Mutating a minibinder against an N-6 DNA methylase

The target is the N-6 DNA methylase from Thiolapillus sp.

Target sequence: MLTLTTELQESAMSALPKYVHVDHRIITGIIDRLSNKNSASEWLRWMIDDVLADLTGQEKQYPPPRDALSDLRELGKLYAQAVFDCTPYTDLFGLIYMDLASRSTKSGLGQFFTPQVVTDMMAKMVGHQAKLPKDRLLTCLEPCCGSGVMLLSFARQIYADHGPGGLSRCGLYAIDLDITCCCMTAAQLLANAYIHEAPYGELLVLRGNALADSEDWITVVHATHPEL

Starting binder: MSSPLDGIYNIIAGTNELPDSPVPDDNDEDVIFISAGLAQEFFDAVTSNDLSSEEIQELFQKTLQKYRDKGEGTIKKIWEKKRRSKERRRQ

Computed backbone of the complex, before any changes:
């Protein structure tokens, strides 16, 4: 029953240009074009929430209007393709964010995220010192995680040095006050774990103030590998 | 809603509860503290000065220690809340 339809779908997918490399600039261009009624920050937040909801099965915290759903579905496909096409663990949402902010002062985007060349250098130095424990996780903690770029660089370095087996022996903990930053971090780390088939031993993303005695913490995502 | 990560991960999301994960010892060599902001400070220092390999390594260690000093209180607060939450549920 499914064999002919599946073969036709696979033929249609194989007819897509294999040469089209999807990177953040294609996604930025689409969001910029869509940002007429709704701001770039609204489109980016919807996109991040959509990606995270798809990866976790959770309901969206910031649901889009019904007429945005088709475009968000396309953006989600392009995001997944970009994660596949680009160097693993590229801070795609950080790049999209910075591109949108630089193109328009009306974007509503005021955050600054560290460039990945910087965090890659730090991750290389950390990786040279890191020893992967045999009977517990090597935990990497970042309060004030922003887009997640530092943890992405850490994951990139462990993947390069030790393969997926190394990442399964790592725990990644991220904290930020800004819920959008937490969602960026969670979405990007989970998307890379899925697409590059390299689950972390543990991922914990918390929204909270790392510098205060507040009790208003939210677990944005807690992902544990059942066999680790 | 099903997730493509089903079978790969047990996922809990969007909750006010801190997780029941084992509490890492913040003095454990198996915990690394990192910060994109401290990475930027380190990068700026290395690229703005003519440092030897030994000086770069010394600066790196100072950067890691500075971050550890800032992060220890946060870990203890999170872990103490997790312990108290566990005790209430078991009683």
């Amino acid at each position: 029953m499914l064999t002919l339809t599946t073969e036709l779908q696979e033929s249609a997918m194989s007819a897509l240009p294999k040469y089209v490399h999807v990177d953040h600039r294609i996604i930025t261009g689409i969001i910029d074009r869509l940002s007429n009624k709704n701001s770039a920050s609204e489109w980016l937040r919807w996109m991040i929430d959509d990606v995270l909801a798809d990866l976790t099965g959770q309901e969206k915290q910031y649901p889009p209007p019904r007429d945005a759903l088709s475009d968000l579905r396309e953006l989600g496909k392009l995001y997944a393709q970009a994660v596949f096409d680009c160097t693993p663990y590229t801070d795609l949402f950080g790049l999209i964010y910075m591109d949108l902010a630089s193109r328009s002062t009306k974007s509503g985007l005021g955050q600054f995220f560290t460039p990945q060349v910087v965090t890659d250098m730090m991750a290389k130095m950390v990786g040279h010192q890191a020893k992967l424990p045999k009977d517990r996780l090597l935990t990497c903690l970042e309060p004030c995680c922003g887009s997640g770029v530092m943890l992405l660089s850490f994951a990139r370095q462990i993947y390069a040095d030790h393969g997926p087996g190394g990442l399964s022996r790592c725990g990644l903990y991220a904290i930020d006050l800004d819920i959008t930053c937490c969602c960026m971090t969670a979405a990007q780390l989970l998307a890379n774990a899925y697409i590059h088939e390299a689950p972390y031993g543990e991922l914990l993303v918390l929204r909270g103030n790392a510098l205060a005695d507040s009790e208003d913490w939210i677990t944005v995502v807690h992902a544990t590998h059942p066999e680790l | 809603m099903s997730s493509p990560l089903d079978g790969i991960y047990n996922i809990i999301a969007g909750t006010n509860e801190l997780p029941d994960s084992p509490v890492p010892d913040d003095n454990d060599e198996d915990v690394i503290f990192i910060s994109a902001g401290l990475a930027q400070e380190f990068f700026d220092a290395v690229t703005s000065n003519d440092l030897s390999s030994e000086e770069i390594q010394e600066l790196f260690q100072k950067t890691l220690q500075k971050y550890r000093d800032k992060g220890e209180g946060t870990i203890k607060k999170i872990w103490e809340k997790k312990r108290r939450s566990k005790e209430r549920r078991r009683q």

All structures and changes in binding described here are computed predictions, unconfirmed by measurement.

S21T changes a binder loop serine that only grazes target H222. The calculation sees no real difference, and the starting design remains the parent. The threonine brushes target Y173 and E202 as well as H222, probably too lightly for an added methyl group to matter.

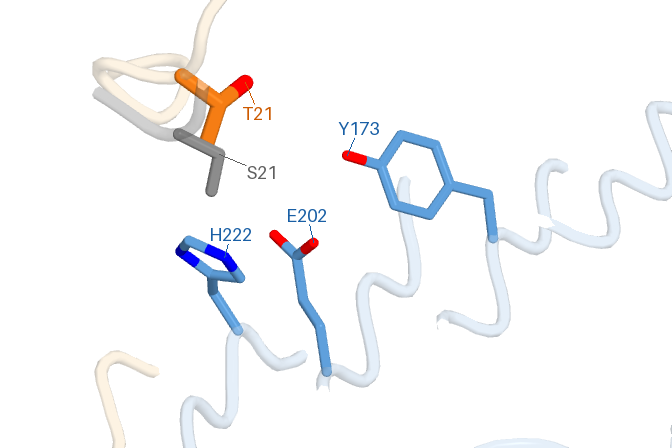
Binder mutation S21T, with the old side chain in gray, the new one in orange, and target Y173, E202 and H222 in blue. Throughout, dashed lines are the polar contacts of just the one model drawn; the discussion ignores those that don't recur across predictions.

F60L shrinks a residue in the binder's second helix that lies against target M122, M125, V126 and Q129. The model rates it level with the parent, and it is not kept. Leucine holds on to only the two methionines, while binder Q57 picks up a hydrogen bond to target Q129, which may help offset the loss.

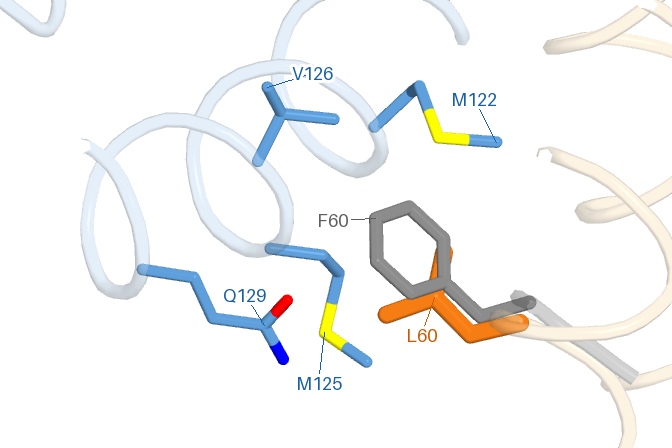
F60L with target M122, M125, V126 and Q129.

N16H replaces a binder loop asparagine at the fringe of target W217 and I218. Predicted binding is about the same, so the parent stays. Histidine settles against I218, but this extra contact seems to be worth little.

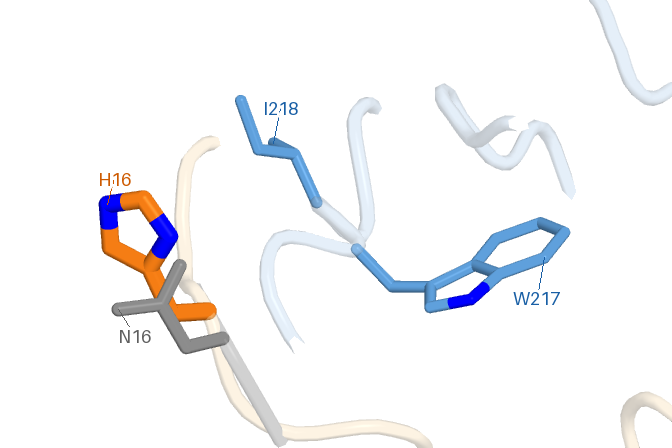
N16H beside target W217 and I218.

F43N puts a small polar group in the binder's first helix, where phenylalanine covers target V118 and M121. The calculation is indifferent, and the mutation is set aside. Asparagine reaches both residues too, suggesting that the ring is dispensable despite its hydrophobic neighbors.

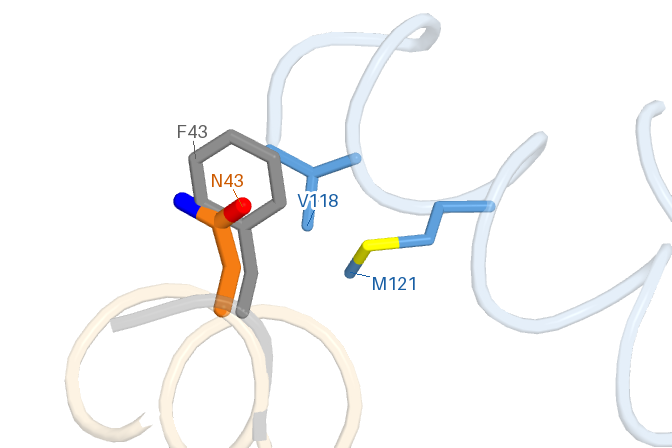
F43N with target V118 and M121.

P24E swaps a binder loop proline, in glancing contact with target Y173, for an acid. This variant is favored by the calculation and becomes the parent. The glutamate has no steady partner, but binder P22 now rests on target Y173, binder V31 on target T139 and binder A39 on target T119, while a few helix contacts lapse. Removing proline's backbone restraint may let the loop settle better, though the contacts give no direct explanation.

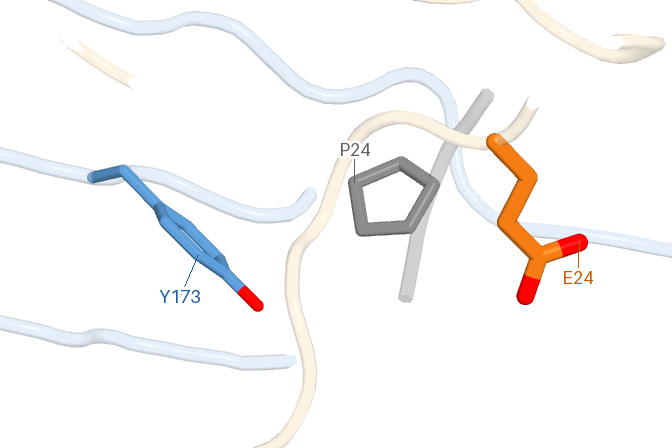
P24E and target Y173.

I11Y+Q40K alters a residue in the binder's first strand that sits against target T56 and A223, and a first-helix residue that skims target T114, P115 and V118. By the model, the variant is less likely to bind, and it is dropped. Tyrosine adds target V221 and lysine leans on T114, but binder A13 loses target Q58, and binder T15 and E17 lose contacts with target T219. The bulky ring may disturb the strand, although neither mutation is tested alone.

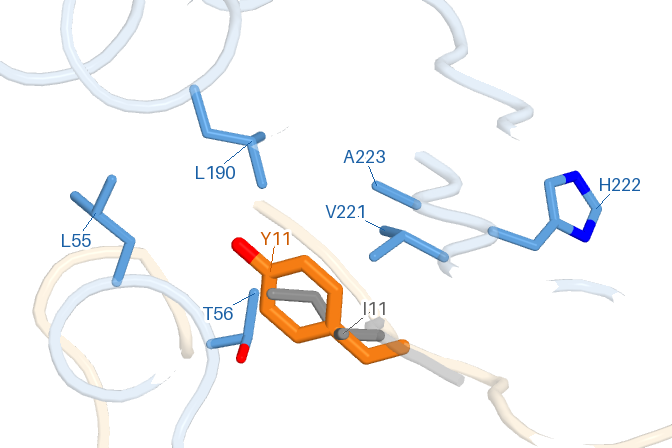
I11Y among target L55, T56, L190, V221, H222 and A223.

N16M+K81E changes the binder asparagine near target W217 and I218, along with a second-helix lysine that hydrogen-bonds to the backbone of target A212. The calculation disfavors the pair, so the parent stands. Methionine meets target T219 and H222, while binder T15 and P22 lose their packing. Glutamate cannot donate lysine's hydrogen bond and only grazes target S214. Its charge may also sit poorly near target D213 and E215, but either mutation could be responsible.

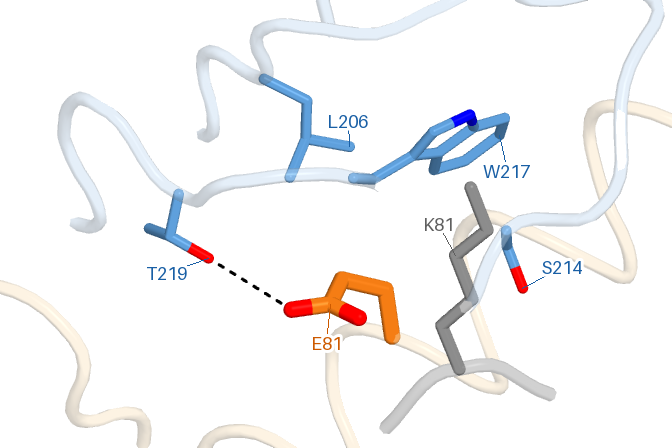
K81E, with the old binder overlaid on the new pose, and target L206, S214, W217 and T219.

I78E puts a charge in the binder's second helix where isoleucine rests on target W217. The model finds this variant less likely to bind, and it is discarded. Glutamate leaves the tryptophan and scarcely reaches target A210. Binder K82 moves onto W217, but apparently cannot replace a branched hydrocarbon against that ring.

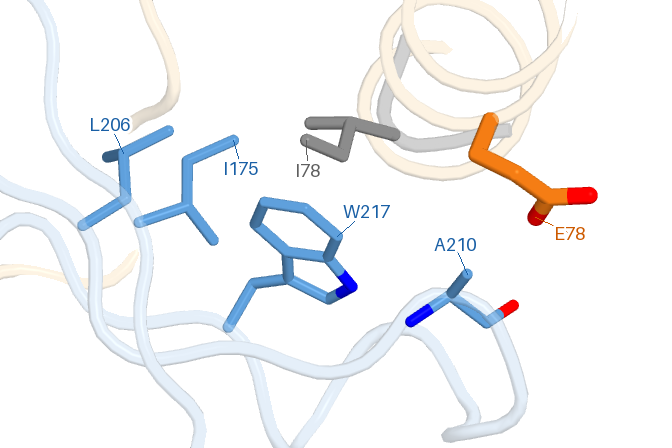
I78E with target I175, L206, A210 and W217.

A39L enlarges an alanine in the binder's first helix, tucked against target T119 and M122. It is strongly disfavored by the calculation and goes no further. Leucine keeps M122 and trades T119 for target M150, while binder F42 comes off target M121. There is probably room here for only a small side chain, with a larger one wedging the helix away.

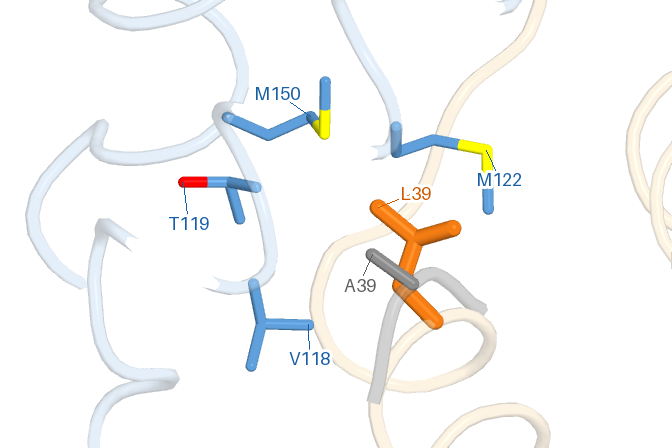
A39L among target V118, T119, M122 and M150.

F43Y adds a hydroxyl to the binder ring lying over target V118 and M121. Predicted binding hardly moves, and the parent is retained. Tyrosine keeps both contacts, as asparagine does, so this position looks tolerant of changes in size and polarity.

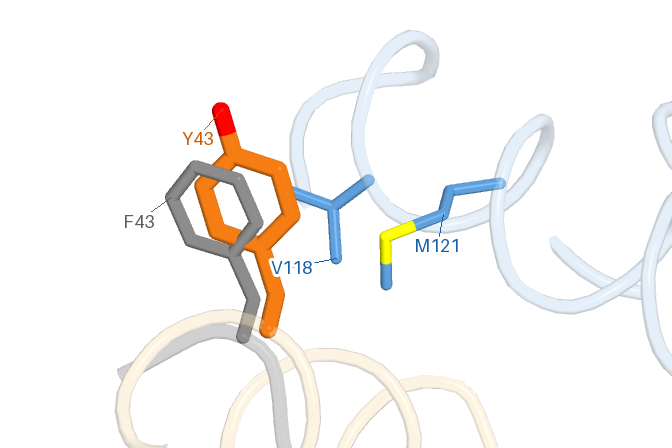
F43Y beside target V118 and M121.

Y9H+I11M changes two nearby binder residues. The loop tyrosine touches target L190, P199, Y200, A223 and T224 and hydrogen-bonds to the Y200 backbone, while the isoleucine meets target T56 and A223. The model rates the pair about even with the parent, and it is not adopted. The pose shifts: histidine touches only target P226, methionine adds target V221 and H222, and binder S3 and P4 let go of target L55. Gains elsewhere, including binder I34 against target E142 and L151, may balance the losses.

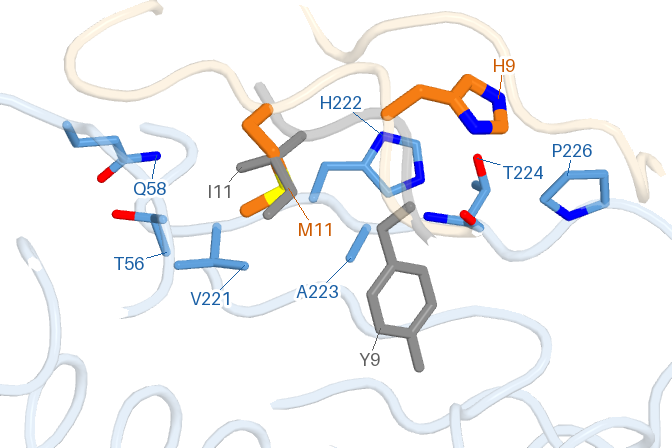
Y9H+I11M with target T56, Q58, V221, H222, A223, T224 and P226.

L18A+S35K trims a binder loop leucine lying on target L206 and lengthens a loop serine that brushes target E142 and M150. By the model, the variant is far less likely to bind, and it is rejected. Alanine has no steady contact, and lysine only skirts target E142, P143, C144 and M150, forming no salt bridge. Lost hydrophobic packing, a poorly accommodated charge or both could explain the drop.

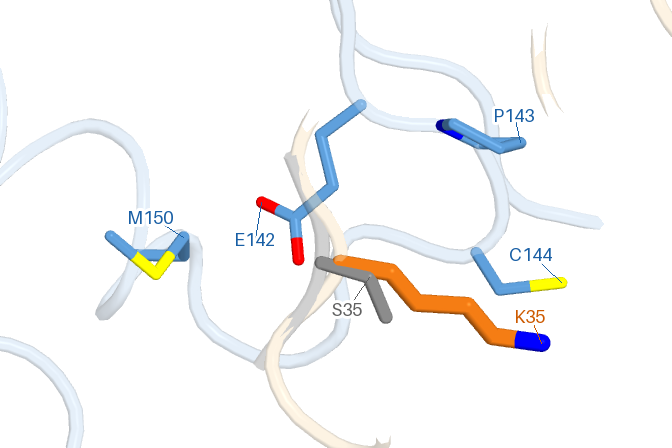
S35K near target E142, P143, C144 and M150.

A13L+P22N replaces the binder's first-strand alanine against target Q58 and its loop proline against target Y173. The calculation shows no clear preference, leaving the parent in place. Leucine extends to target T56 and V221, whereas asparagine loses Y173. The effects may cancel, or both may be small.

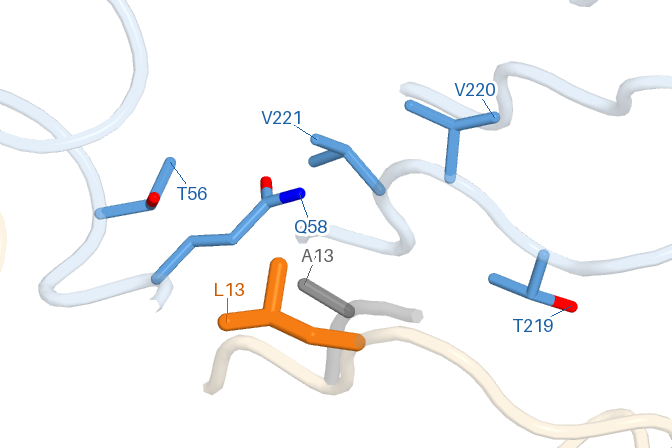
A13L with target T56, Q58, T219, V220 and V221.

I32V shortens a residue in the binder's second strand that touches target V126, L138 and C140 and pairs with the backbone of target T139 and L141. The variant is neutral by the model and is not carried forward. Valine gives up only V126, so the backbone pairing and remaining packing seem sufficient.

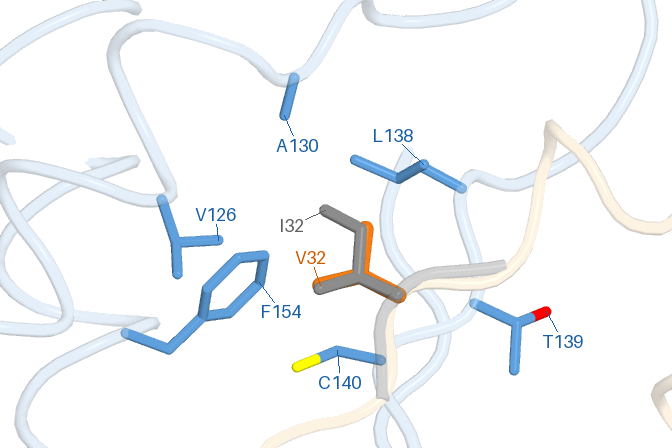
I32V among target V126, A130, L138, T139, C140 and F154.

I8V shortens a binder loop residue resting on target P199. Computed binding is essentially unchanged, and the parent stays. Valine still covers the proline, and its backbone gains a hydrogen bond to target H225. The extra carbon of isoleucine appears unnecessary.

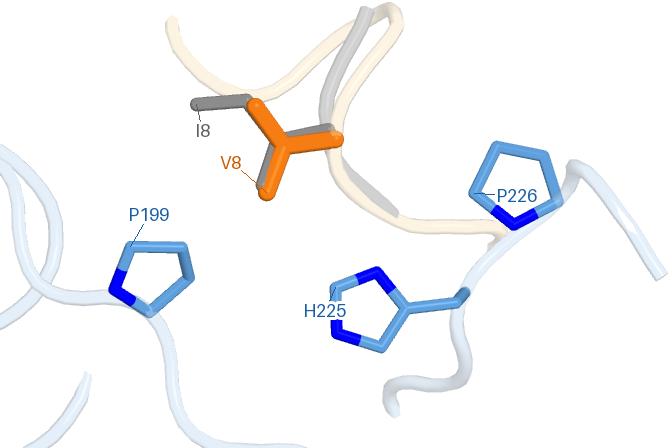
I8V with target P199, H225 and P226.

D30N+K70I removes two binder charges. The loop aspartate lies against target P133 and R136, forms a salt bridge with R136 and pairs with the backbone of target T139, while the second-helix lysine has no steady contact. The variant is favored by the calculation and becomes the parent. Asparagine keeps everything but the salt bridge, and isoleucine lightly touches target P143. Target R136 now forms salt bridges with binder E24 and D28 and a hydrogen bond to the backbone of binder P22. A rearrangement of the loop around this arginine may explain the gain, but neither mutation can be credited alone.

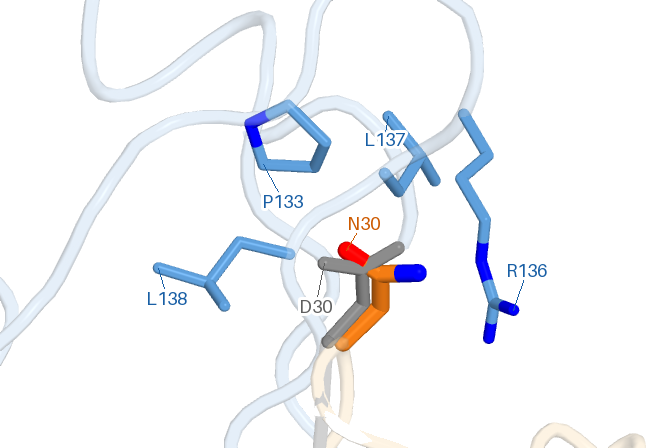
D30N with target P133, R136, L137 and L138.

The best design overall carries P24E+D30N+K70I and is, by the model, far more likely to bind than the start, with a confidently predicted interface.

Final binder: MSSPLDGIYNIIAGTNELPDSPVEDDNDENVIFISAGLAQEFFDAVTSNDLSSEEIQELFQKTLQKYRDIGEGTIKKIWEKKRRSKERRRQ

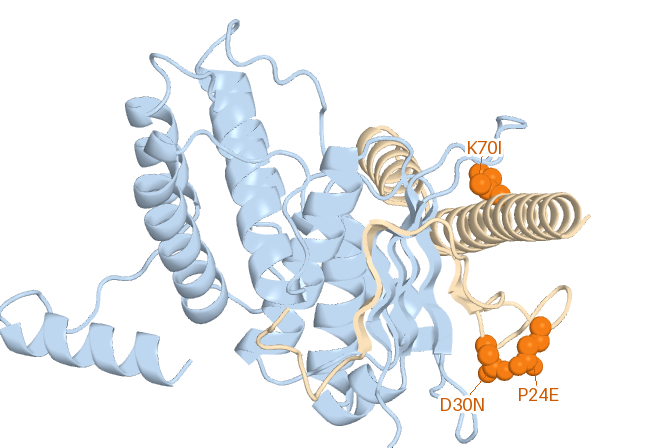
The final complex, with the target in pale blue, the binder in pale orange and the side chains of P24E+D30N+K70I as orange spheres.

The predictions favor a binder that pairs its backbone with two target strands: binder residues 10 to 15 along target T219 to T224, and binder residues 30, 32 and 34 with target T139 and L141. Hydrophobic packing surrounds this pairing, including the untested binder L5 on target L55, L190 and Y194, binder I34 on target M150 and L151, and binder F42 on target M121, M122 and M125. The clearest preferences are for a small residue at binder position 39, against target M122, and a hydrophobic one at binder position 78, against target W217. Binder L18 on target L206 is probably worth keeping too. Near target R136, the model prefers binder glutamate to proline at 24, and it favors neutral N30 together with I70.

Binder positions 8, 21, 32, 43 and 60 tolerate the replacements tried, without predicted gain. The calculations argue against leucine's bulk at 39 and an acid at 78. Less certainly, because these come only in pairs, they also argue against tyrosine at 11, methionine at 16, alanine at 18, lysine at 35 or 40, and an acid at 81.